An antibody Fv against a putative Campylobacter acetyltransferase

The binder covered a mixed surface of helices and loops on a putative acetyltransferase from Campylobacter. At its centre, a loop ran into a helix, with acidic side chains set among leucines and an isoleucine. The site also took in a basic loop and a stretch near the N-terminus. All structures and binding effects described here were computed, not measured.

Target sequence: MFKIKELEEKDLSTLVAMLKELAEYENMLDEFKCDESILKKSLLKEKYAQALILEYDNKPIGYVIYFFNFSSFWGRGGIYLEDLYIRKEFRKRGFAKEVFKYLARICKEKDLKRIEWVCLRDNDLGINFYEKLGAKDMSVKWLTYRLDGENLEALL

Starting design: VH: QVQLQQSGPRLVRPSQTLSLTCAISGDSNPDDVYSWSWIRQSPSRGLEWLGRTLYAISWRNDYAVSVKSRITVNPDTSRNQFTLQLNSVTPEDTALYYCARRVSDDDKAYFDYWGQGTLVTVSS VL: QSALTQPASVSGSPGQSITISCTGTSSVARFMFNVTWYQQHPDKAPKVLLYQVSKRPSGVSSRFSGSKSGNTASLTISGLQAEDQADYHCSSLAIREAFVFGGGTKLTVL

Co-folded model of the target and the binder:
């Protein structure tokens, strides 16, 4: 049985394990810097984002990380989807769509008006899926800027 | 088994439009996502991806920055083909042009089938 | 120039191992987790050897292996054979381009 549950402190080690699993799968383990204490601070104490644990037959099969954002013109909130990860053995079973339905129910409950995310330009599989959901590519109109590292430090 | 068969002129004059066609035949896996690209190769630039078309709810196109003002990739589902149009060519567009299919599933994404190549010379 | 840098040529003798590098500039470096390698014999279209750095499609010999360290992906060919003489291309996603290719490496088997 597929189930979506909110992250609790007892789930932190499981979440770290799946984040590390994804980093290994994507050949990015040397860049992986998360641990339980960092995630406890960020997700449970400071609440910079929300996390969900995806389960099948009471075993973890994936996770979601998202946070709330805002549209100043409408005065309404939204969801930014940071991560959606499903273990390979459980893909192509409609579980990703169930996650979007779950996020849509959150949007209804909290009167949020959109879900936003990014994907890699070469992610043909993801693009096909997202556009079939009715999502639109907004990148033609908007640039994405990031200020980090020593350049952010230089403003202090 | 999939085959991509290219056709089109081998000589194009400067300032004209280069037009190539790629005909697709053979079976595909309905569980996979496919996109259709044009890639060219020259001694000075090596392999160079030009653009692609991808069907989702409608056809979407993405083009390389270097050619995006001059390029159009068009699908033709009635003939199971897709085409390249590259406007305002110069001798720097002289290259061996390939069409290619890109396969994507939950594990793999790469160009799995290529056309035979068409050497296009841009010269007066 | 290409955002992926490969040596122009490498050579080896039958039975040896050789390694071909593919180094990304800042415009590709963060996407090196998904480097793909293609083999191209003379007058033929490229054929995929490795994807996602190190994975082999069905039918590709285990003599071909891949790795990545920082901004550099590597293709290693062990037990070099005459039929390995070909051009080798890496490819990756770039910041503003769906796909970019390296300049290619000509492998000569002596």
């Amino acid at each position: 049985m597929f189930k979506i549950k909110e992250l609790e402190e007892k789930d932190l080690s499981t979440l770290v394990a799946m984040l590390k699993e994804l980093a290994e799968y994507e050949n990015m383990l040397d860049e992986f810097k998360c641990d339980e204490s960092i995630l406890k601070k960020s997700l449970l104490k400071e609440k910079y984002a929300q996390a969900l644990i995806l389960e099948y037959d009471n075993k973890p099969i994936g996770y979601v990380i998202y946070f709330f954002n805002f549209s100043s013109f409408w005065g309404r909130g939204g969801i930014y989807l940071e991560d959606l990860y499903i273990r390979k053995e459980f893909r192509k079973r409609g579980f990703a769509k169930e996650v979007f339905k779950y996020l849509a129910r959150i949007c209804k409950e909290k009167d949020l008006k959109r879900i936003e995310w990014v994907c890699l330009r070469d992610n043909d599989l993801g693009i096909n899926f997202y556009e079939k959901l009715g999502a639109k590519d907004m990148s033609v109109k908007w640039l994405t800027y990031r200020l980090d590292g020593e350049n952010l430090e230089a403003l202090l | 088994q999939v085959q991509l068969q290219q056709s089109g002129p081998r000589l194009v004059r400067p300032s004209q439009t280069l037009s190539l066609t790629c005909a697709i035949s053979g079976d595909s896996n309905p569980d996979d996502v496919y996109s259709w690209s044009w890639i060219r190769q020259s001694p000075s630039r090596g392999l160079e991806w030009l653009g692609r078309t991808l069907y989702a709810i409608s056809w979407r196109n993405d083009y390389a920055v270097s050619v995006k003002s001059r390029i159009t990739v068009n699908p033709d589902t009635s003939r199971n083909q897709f085409t390249l149009q590259l406007n305002s060519v110069t001798p720097e567009d002289t290259a061996l042009y390939y069409c290619a299919r890109r396969v994507s599933d939950d594990d793999k994404a790469y160009f799995d089938y290529w056309g035979q190549g068409t050497l296009v010379t841009v010269s007066s | 120039q290409s955002a992926l840098t490969q040596p122009a040529s490498v050579s080896g003798s039958p039975g040896q191992s050789i390694t071909i590098s593919c180094t990304g500039t800042s415009s590709v470096a963060r996407f090196m987790f998904n480097v793909t390698w293609y083999q191209q014999h003379p007058d033929k279209a490229p054929k995929v050897l490795l994807y996602q750095v190190s994975k082999r499609p069905s039918g590709v010999s285990s003599r071909f292996s891949g790795s990545k360290s920082g901004n550099t992906a590597s293709l290693t060919i062990s037990g070099l054979q005459a039929e390995d003489q070909a051009d080798y291309h890496c490819s990756s996603l770039a910041i503003r381009e769906a796909f970019v290719f390296g300049g290619g490496t000509k492998l000569t088997v002596l």

Binder residues carry H: or L: for the heavy or light chain, and unprefixed residues belong to the target. Numbering is sequential along each chain and follows no antibody scheme. Each candidate was compared with the reference, the best design so far, which was initially the starting design.

1. In simulations of the complex, H:S104V + H:D107L was predicted to bind far less favorably than the reference. H:Asp107, in CDR-H3, had formed a salt bridge with Lys88, while H:Ser104 had only grazed Asp124 and Leu125. No reliable pose emerged. Losing the charge pair was a plausible cost, though the two replacements could not be separated.

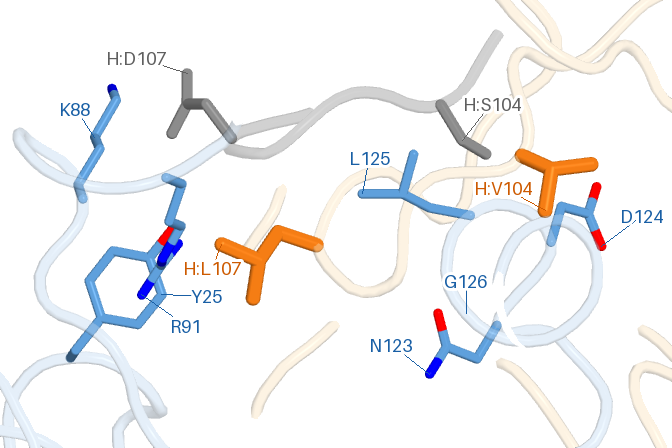
H:D107L and H:S104V laid onto the reference pose near Lys88, Asp124 and Leu125, with old side chains gray, new ones orange and target residues blue. The close-ups each come from a single predicted structure, whose polar contacts are dashed; the text follows the consensus of the predictions, so the two can differ.

2. For H:Y55F + H:D106R, predicted affinity fell sharply, and the pose was uncertain. H:Tyr55 had hydrogen-bonded to Asn128 through its backbone, which phenylalanine could also do. H:Asp106 had rested against Lys88, Arg91 and Lys92, so an arginine there may have been repelled by this basic loop.

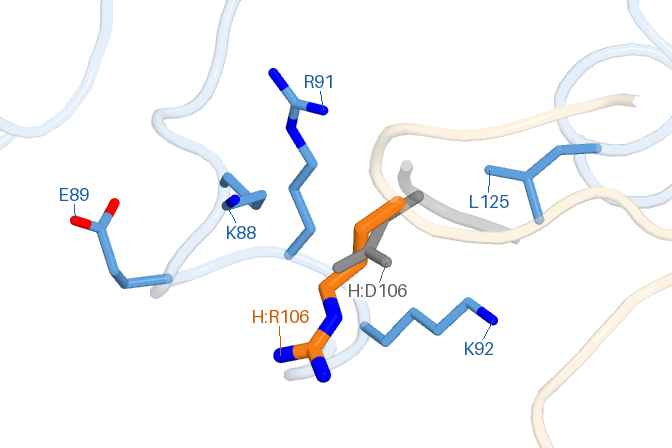
H:D106R beside Lys88, Arg91 and Lys92.

3. The main point about H:S35R + L:K55F was that it greatly weakened the modelled interaction. H:Ser35 had hydrogen-bonded to Asp124, whereas L:Lys55 had scarcely reached Tyr25. Arginine can pair with aspartate but may have been too long for a space that suited serine. There was no dependable pose to check this against.

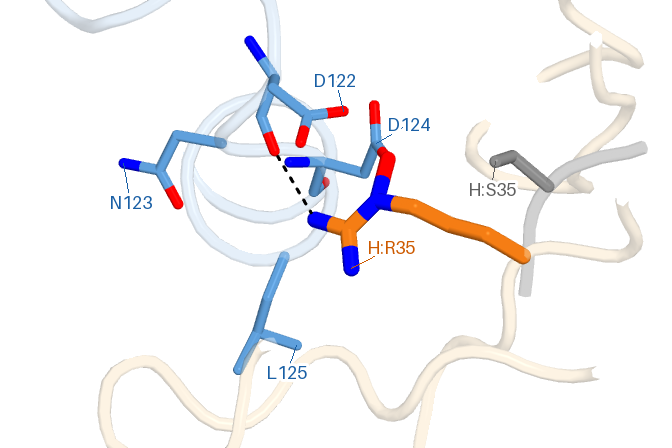
H:S35R near Asp122 and Asp124.

4. With L:R30Q + L:F31Y, the binder appeared to hold about as tightly in the prediction, and the reference was kept. L:Arg30 had made no steady contact, and glutamine only brushed Glu31. The ring at L:31 exchanged packing against Leu120 for glancing contacts with Met28 and Arg146, suggesting that this packing was dispensable.

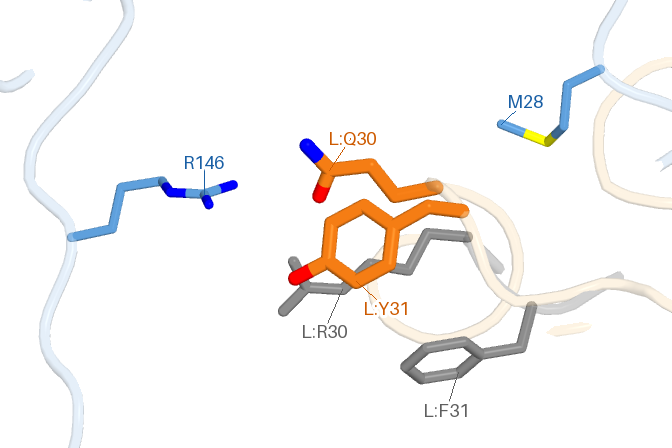
L:F31Y and L:R30Q with Met28 and Arg146, the old binder laid onto the new pose.

5. L:F33G + L:K55R likely made the binder neither tighter nor looser, as computed, and was not adopted. Glycine kept the backbone hydrogen bond to Asn27 but lost the ring's packing against Glu26, Met28 and Leu120. L:Arg55 packed against Tyr25 and hydrogen-bonded to its side chain and backbone, so a gain may have offset a loss.

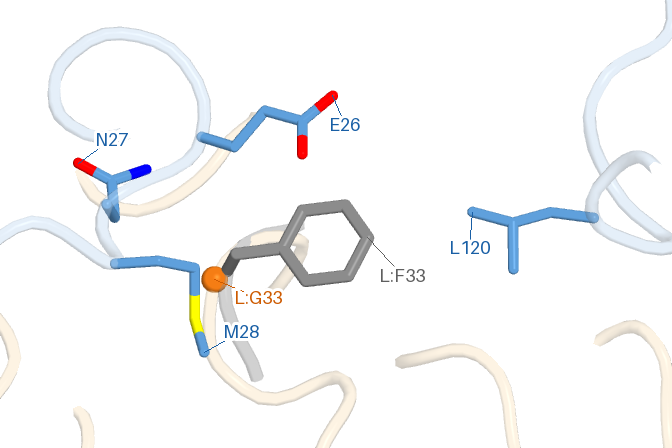
L:F33G beside Glu26, Asn27, Met28 and Leu120.

6. In simulations, H:S104Q + L:Q52Y was predicted to bind less favorably than the reference, without a settled pose. L:Gln52 had lain against Tyr25 and hydrogen-bonded to its backbone, a geometry that tyrosine might not reproduce. Glutamine at H:104 may also have crowded Asp124 and Leu125.

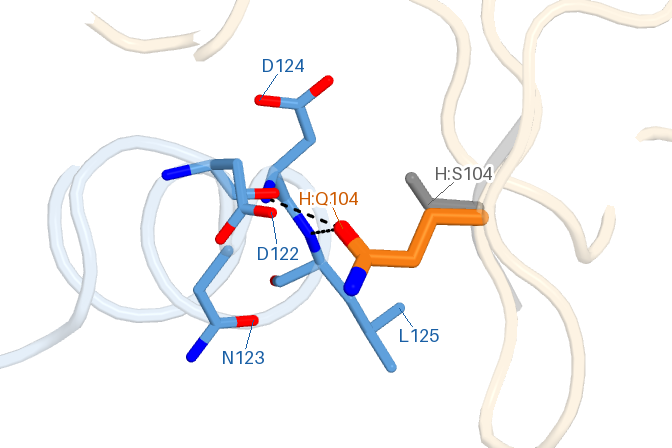
H:S104Q near Asn123, Asp124 and Leu125.

7. For L:F33G + L:L93Y, computed affinity dropped steeply, and the complex could not be placed with confidence. L:Leu93 had fitted against Leu120, Arg121 and Asp122. Because L:F33G had been tolerated in candidate 5, suspicion fell on the bulkier tyrosine, although L:K55R might have masked a cost of the glycine there.

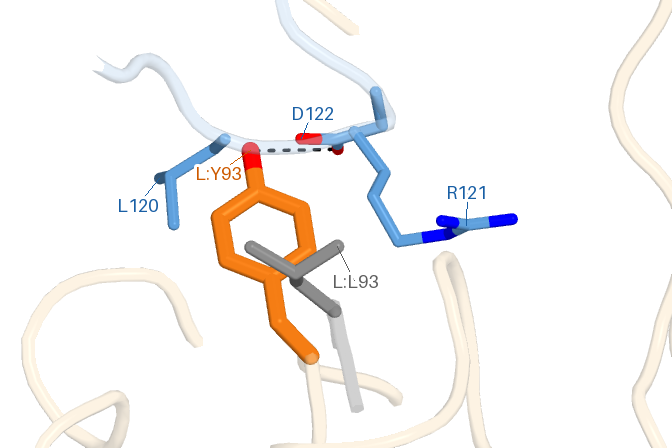
L:L93Y beside Leu120, Arg121 and Asp122.

8. The predicted effect of H:V33T + H:A56N was a weaker interaction. H:Val33 had packed against Asp124, Leu125 and Asn128, and H:Ala56 against Glu131. Both replacements put polar groups where nonpolar ones had met the helix, perhaps without hydrogen bonds to compensate, but the new pose was too uncertain to tell.

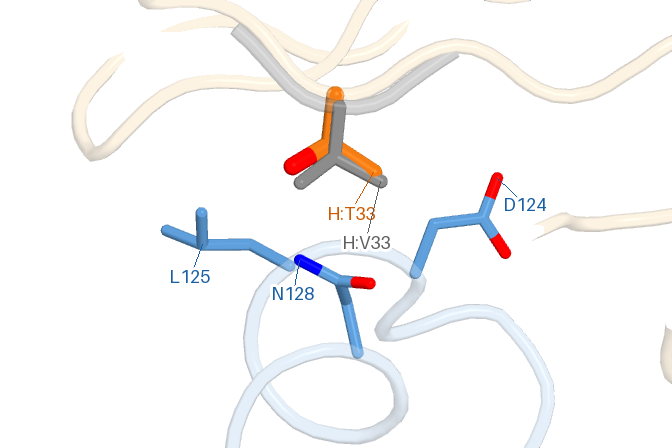
H:V33T beside Asp124, Leu125 and Asn128.

9. With H:R52Q + H:R60T, the modelled binder appeared to hold far less tightly and had no trustworthy pose. In CDR-H2, H:Arg52 had formed a salt bridge with Asp124, and H:Arg60 had paired with Glu131 and Asp137 while lying against Ile127. Shorter, neutral side chains presumably left this acidic patch without its partners.

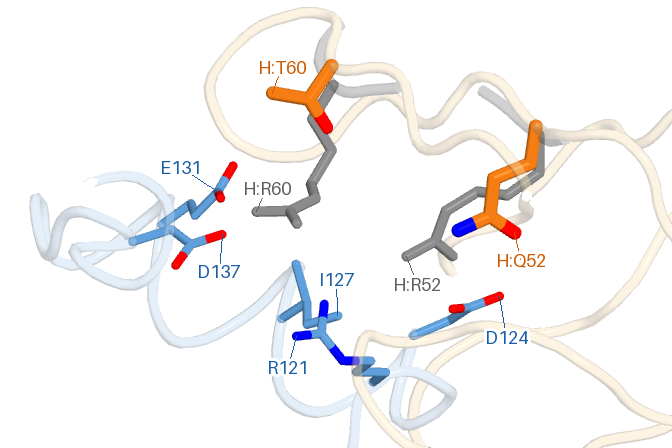
H:R60T and H:R52Q laid onto the reference pose near Asp124, Glu131 and Asp137.

10. H:S35I + H:D107L was predicted to make a much looser binder, with no clear pose. Isoleucine could not supply the serine's hydrogen bond to Asp124, nor leucine the aspartate's salt bridge to Lys88. This agreed with candidates 1 and 3, although neither position was changed alone.

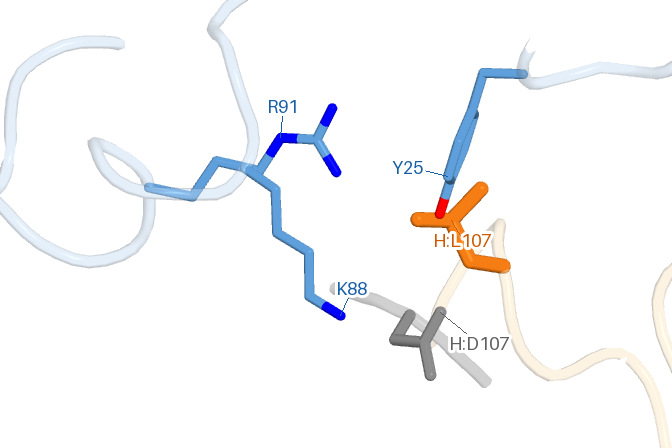
H:D107L laid onto the reference pose near Tyr25, Lys88 and Arg91.

11. In simulations, H:A56T + L:I95K was predicted to bind more favorably, and it became the reference. Where alanine had met only Glu131, H:Thr56 packed against Ile127, Asn128 and Glu131 and hydrogen-bonded to the glutamate. Its methyl and hydroxyl groups seemed suited to this partly nonpolar helix face. L:95 grazed Arg121 before and after, so the contacts pointed to threonine without isolating it. Elsewhere, H:Tyr55 lost its bond to Asn128, and H:Asp106 its packing against Arg91.

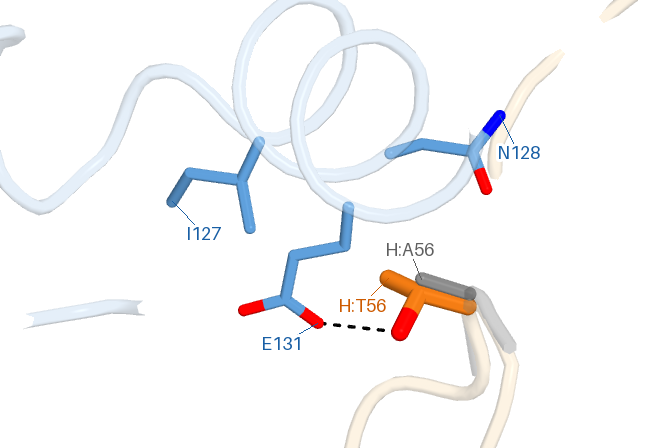
H:A56T beside Ile127, Asn128 and Glu131.

12. For H:R52T + H:T56W, expected affinity fell far below that of the new reference. The replacements removed the arginine paired with Asp124 and the hydroxyl bonded to Glu131. Tryptophan may also have been too large to sit against the helix, though no reliable structure was obtained.

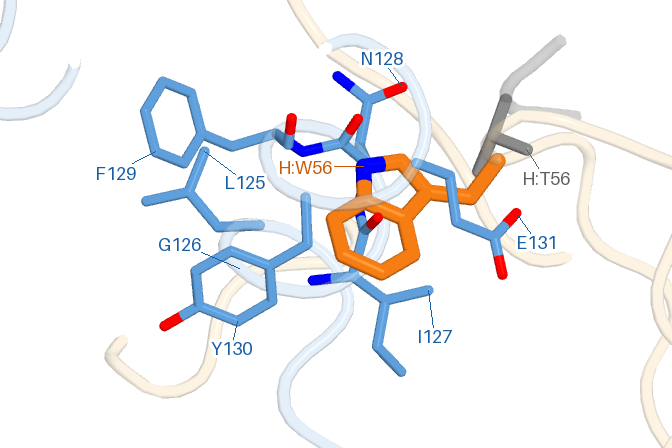
H:T56W laid onto the reference pose near Ile127, Asn128 and Glu131.

13. The point to note about L:N34R + L:A98L was that it strengthened the predicted interaction, and both were carried forward. L:Asn34 had hydrogen-bonded to Asp122; arginine made a salt bridge there and also lay against Leu120. L:Leu98 packed against Arg121 and Asp122, where alanine had hardly reached the latter. Longer reach may have helped at either position. H:Ser104 gained contacts with Asp124 and the Leu125 backbone, while L:Phe31 left Leu120 and L:Phe33 lost its bond to Asn27.

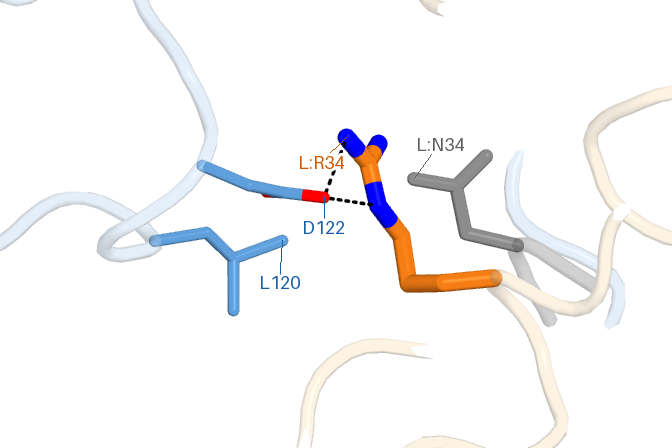
L:N34R beside Leu120 and Asp122.

14. With H:D106E + L:F99V, the binder appeared about as tight in the model, so the reference stood. Glutamate formed a salt bridge with Arg91 and a backbone hydrogen bond to Asn123, giving up the aspartate's backbone bonds to Tyr25 and Arg91 and its packing against the basic loop. L:Val99 lost the phenylalanine's contact with Asp122. These changes may have balanced.

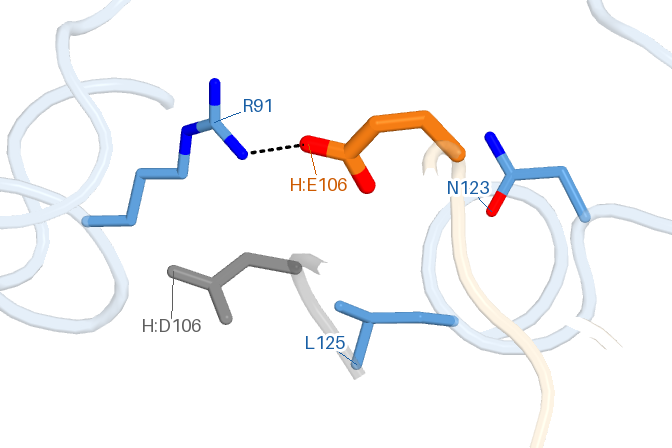
H:D106E near Arg91, Asn123 and Leu125, the old binder laid onto the new pose.

15. H:L54Y + H:S104Y likely made a far looser binder, by the computed comparison. H:Tyr54 lost the leucine's packing against Asp124 and only skimmed Ile127. H:Tyr104 spread across Asp122 to Leu125 and hydrogen-bonded to Asn123, but lacked the serine's bond to the Leu125 backbone. H:Thr56 and H:Arg60 both came away from Ile127. The rings may have displaced their neighbors, though the contacts did not fully explain so large a drop.

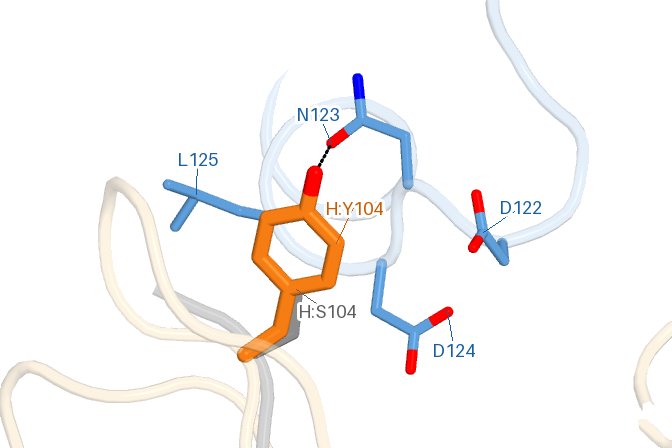
H:S104Y beside Asp122, Asn123, Asp124 and Leu125.

16. In simulations, H:L54Q + H:S104R was computed to bind much less favorably, and its placement was unresolved. H:Leu54 and H:Ser104 had both packed against Asp124. Offering that aspartate another positive charge did not rescue the pair, perhaps because arginine lacked room or because glutamine could not replace the leucine's nonpolar surface.

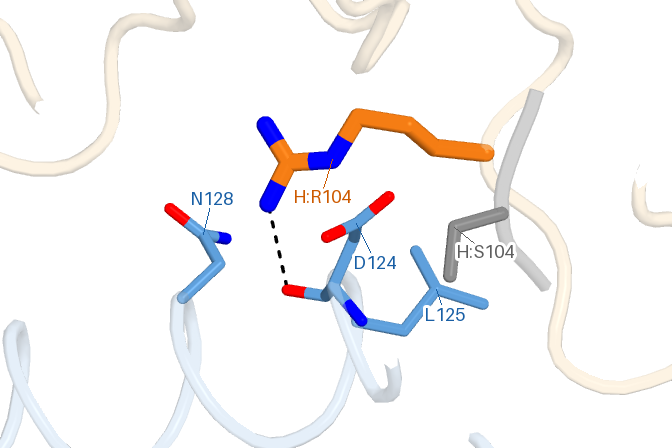
H:S104R near Asp124, Leu125 and Asn128.

17. For L:F33H + L:V53L, predicted affinity rose, and the candidate became the reference. L:Phe33 had rested on Leu120; histidine instead packed against Asn27 and Met28 and restored the backbone hydrogen bond to Asn27. L:Leu53 contacted Asn27, as valine had. A smaller, polar ring may have suited this spot, or leucine may have filled it better. Hydrogen bonds to Tyr25 from the H:Asp107 and L:Lys55 side chains were lost.

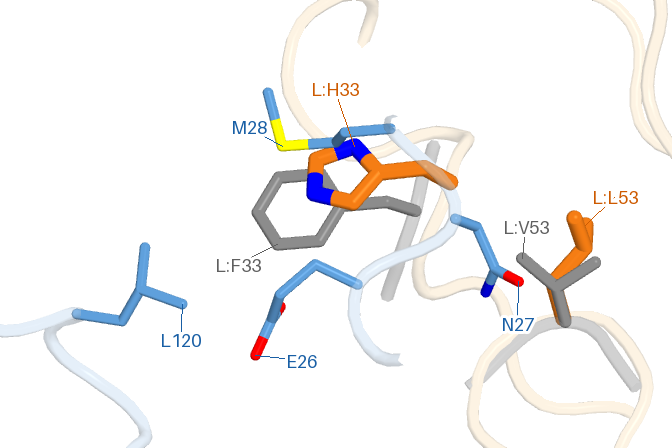
L:F33H and L:V53L with Glu26, Asn27, Met28 and Leu120.

Candidate 17 was the best design overall, carrying H:A56T + L:F33H + L:N34R + L:V53L + L:I95K + L:A98L. It was predicted to bind far better than the start, and its interface was modelled with confidence.

Final design: VH: QVQLQQSGPRLVRPSQTLSLTCAISGDSNPDDVYSWSWIRQSPSRGLEWLGRTLYTISWRNDYAVSVKSRITVNPDTSRNQFTLQLNSVTPEDTALYYCARRVSDDDKAYFDYWGQGTLVTVSS VL: QSALTQPASVSGSPGQSITISCTGTSSVARFMHRVTWYQQHPDKAPKVLLYQLSKRPSGVSSRFSGSKSGNTASLTISGLQAEDQADYHCSSLAKRELFVFGGGTKLTVL

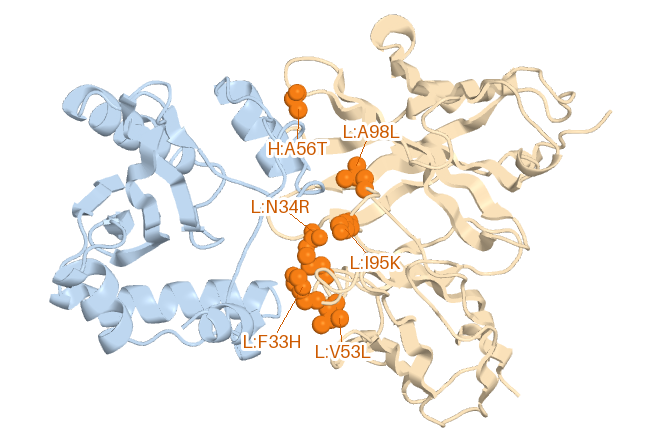
The whole final complex, with the target pale blue, the binder pale orange and side chains that differ from the start as orange spheres.

The predictions favored positive charge facing the target's acidic centre: H:Arg52 and H:Arg102 at Asp124, H:Arg102 and L:Arg34 at Asp122, and H:Arg60 at Glu131 and Asp137. The basic loop was best met with acidic side chains, and in the final model H:Asp106 paired with Lys88 and H:Asp32 with Lys92. Glutamate was also tolerated at H:106.

Along the helix, the favored designs had small hydroxyl side chains at H:35, H:56 and H:104, with aliphatic ones at H:33 and H:54. Leucines at L:93 and L:98 covered the loop around Arg121, while histidine at L:33 and leucine at L:53 met Asn27.

Since every replacement came in a pair, preferences at single positions remain inferences. With that limit, the predictions argued against neutralizing the CDR-H2 arginines, reversing the charge at H:106, making H:107 hydrophobic, enlarging H:Ser35 or H:Ser104, and placing large aromatic rings at H:54, H:56 or L:93.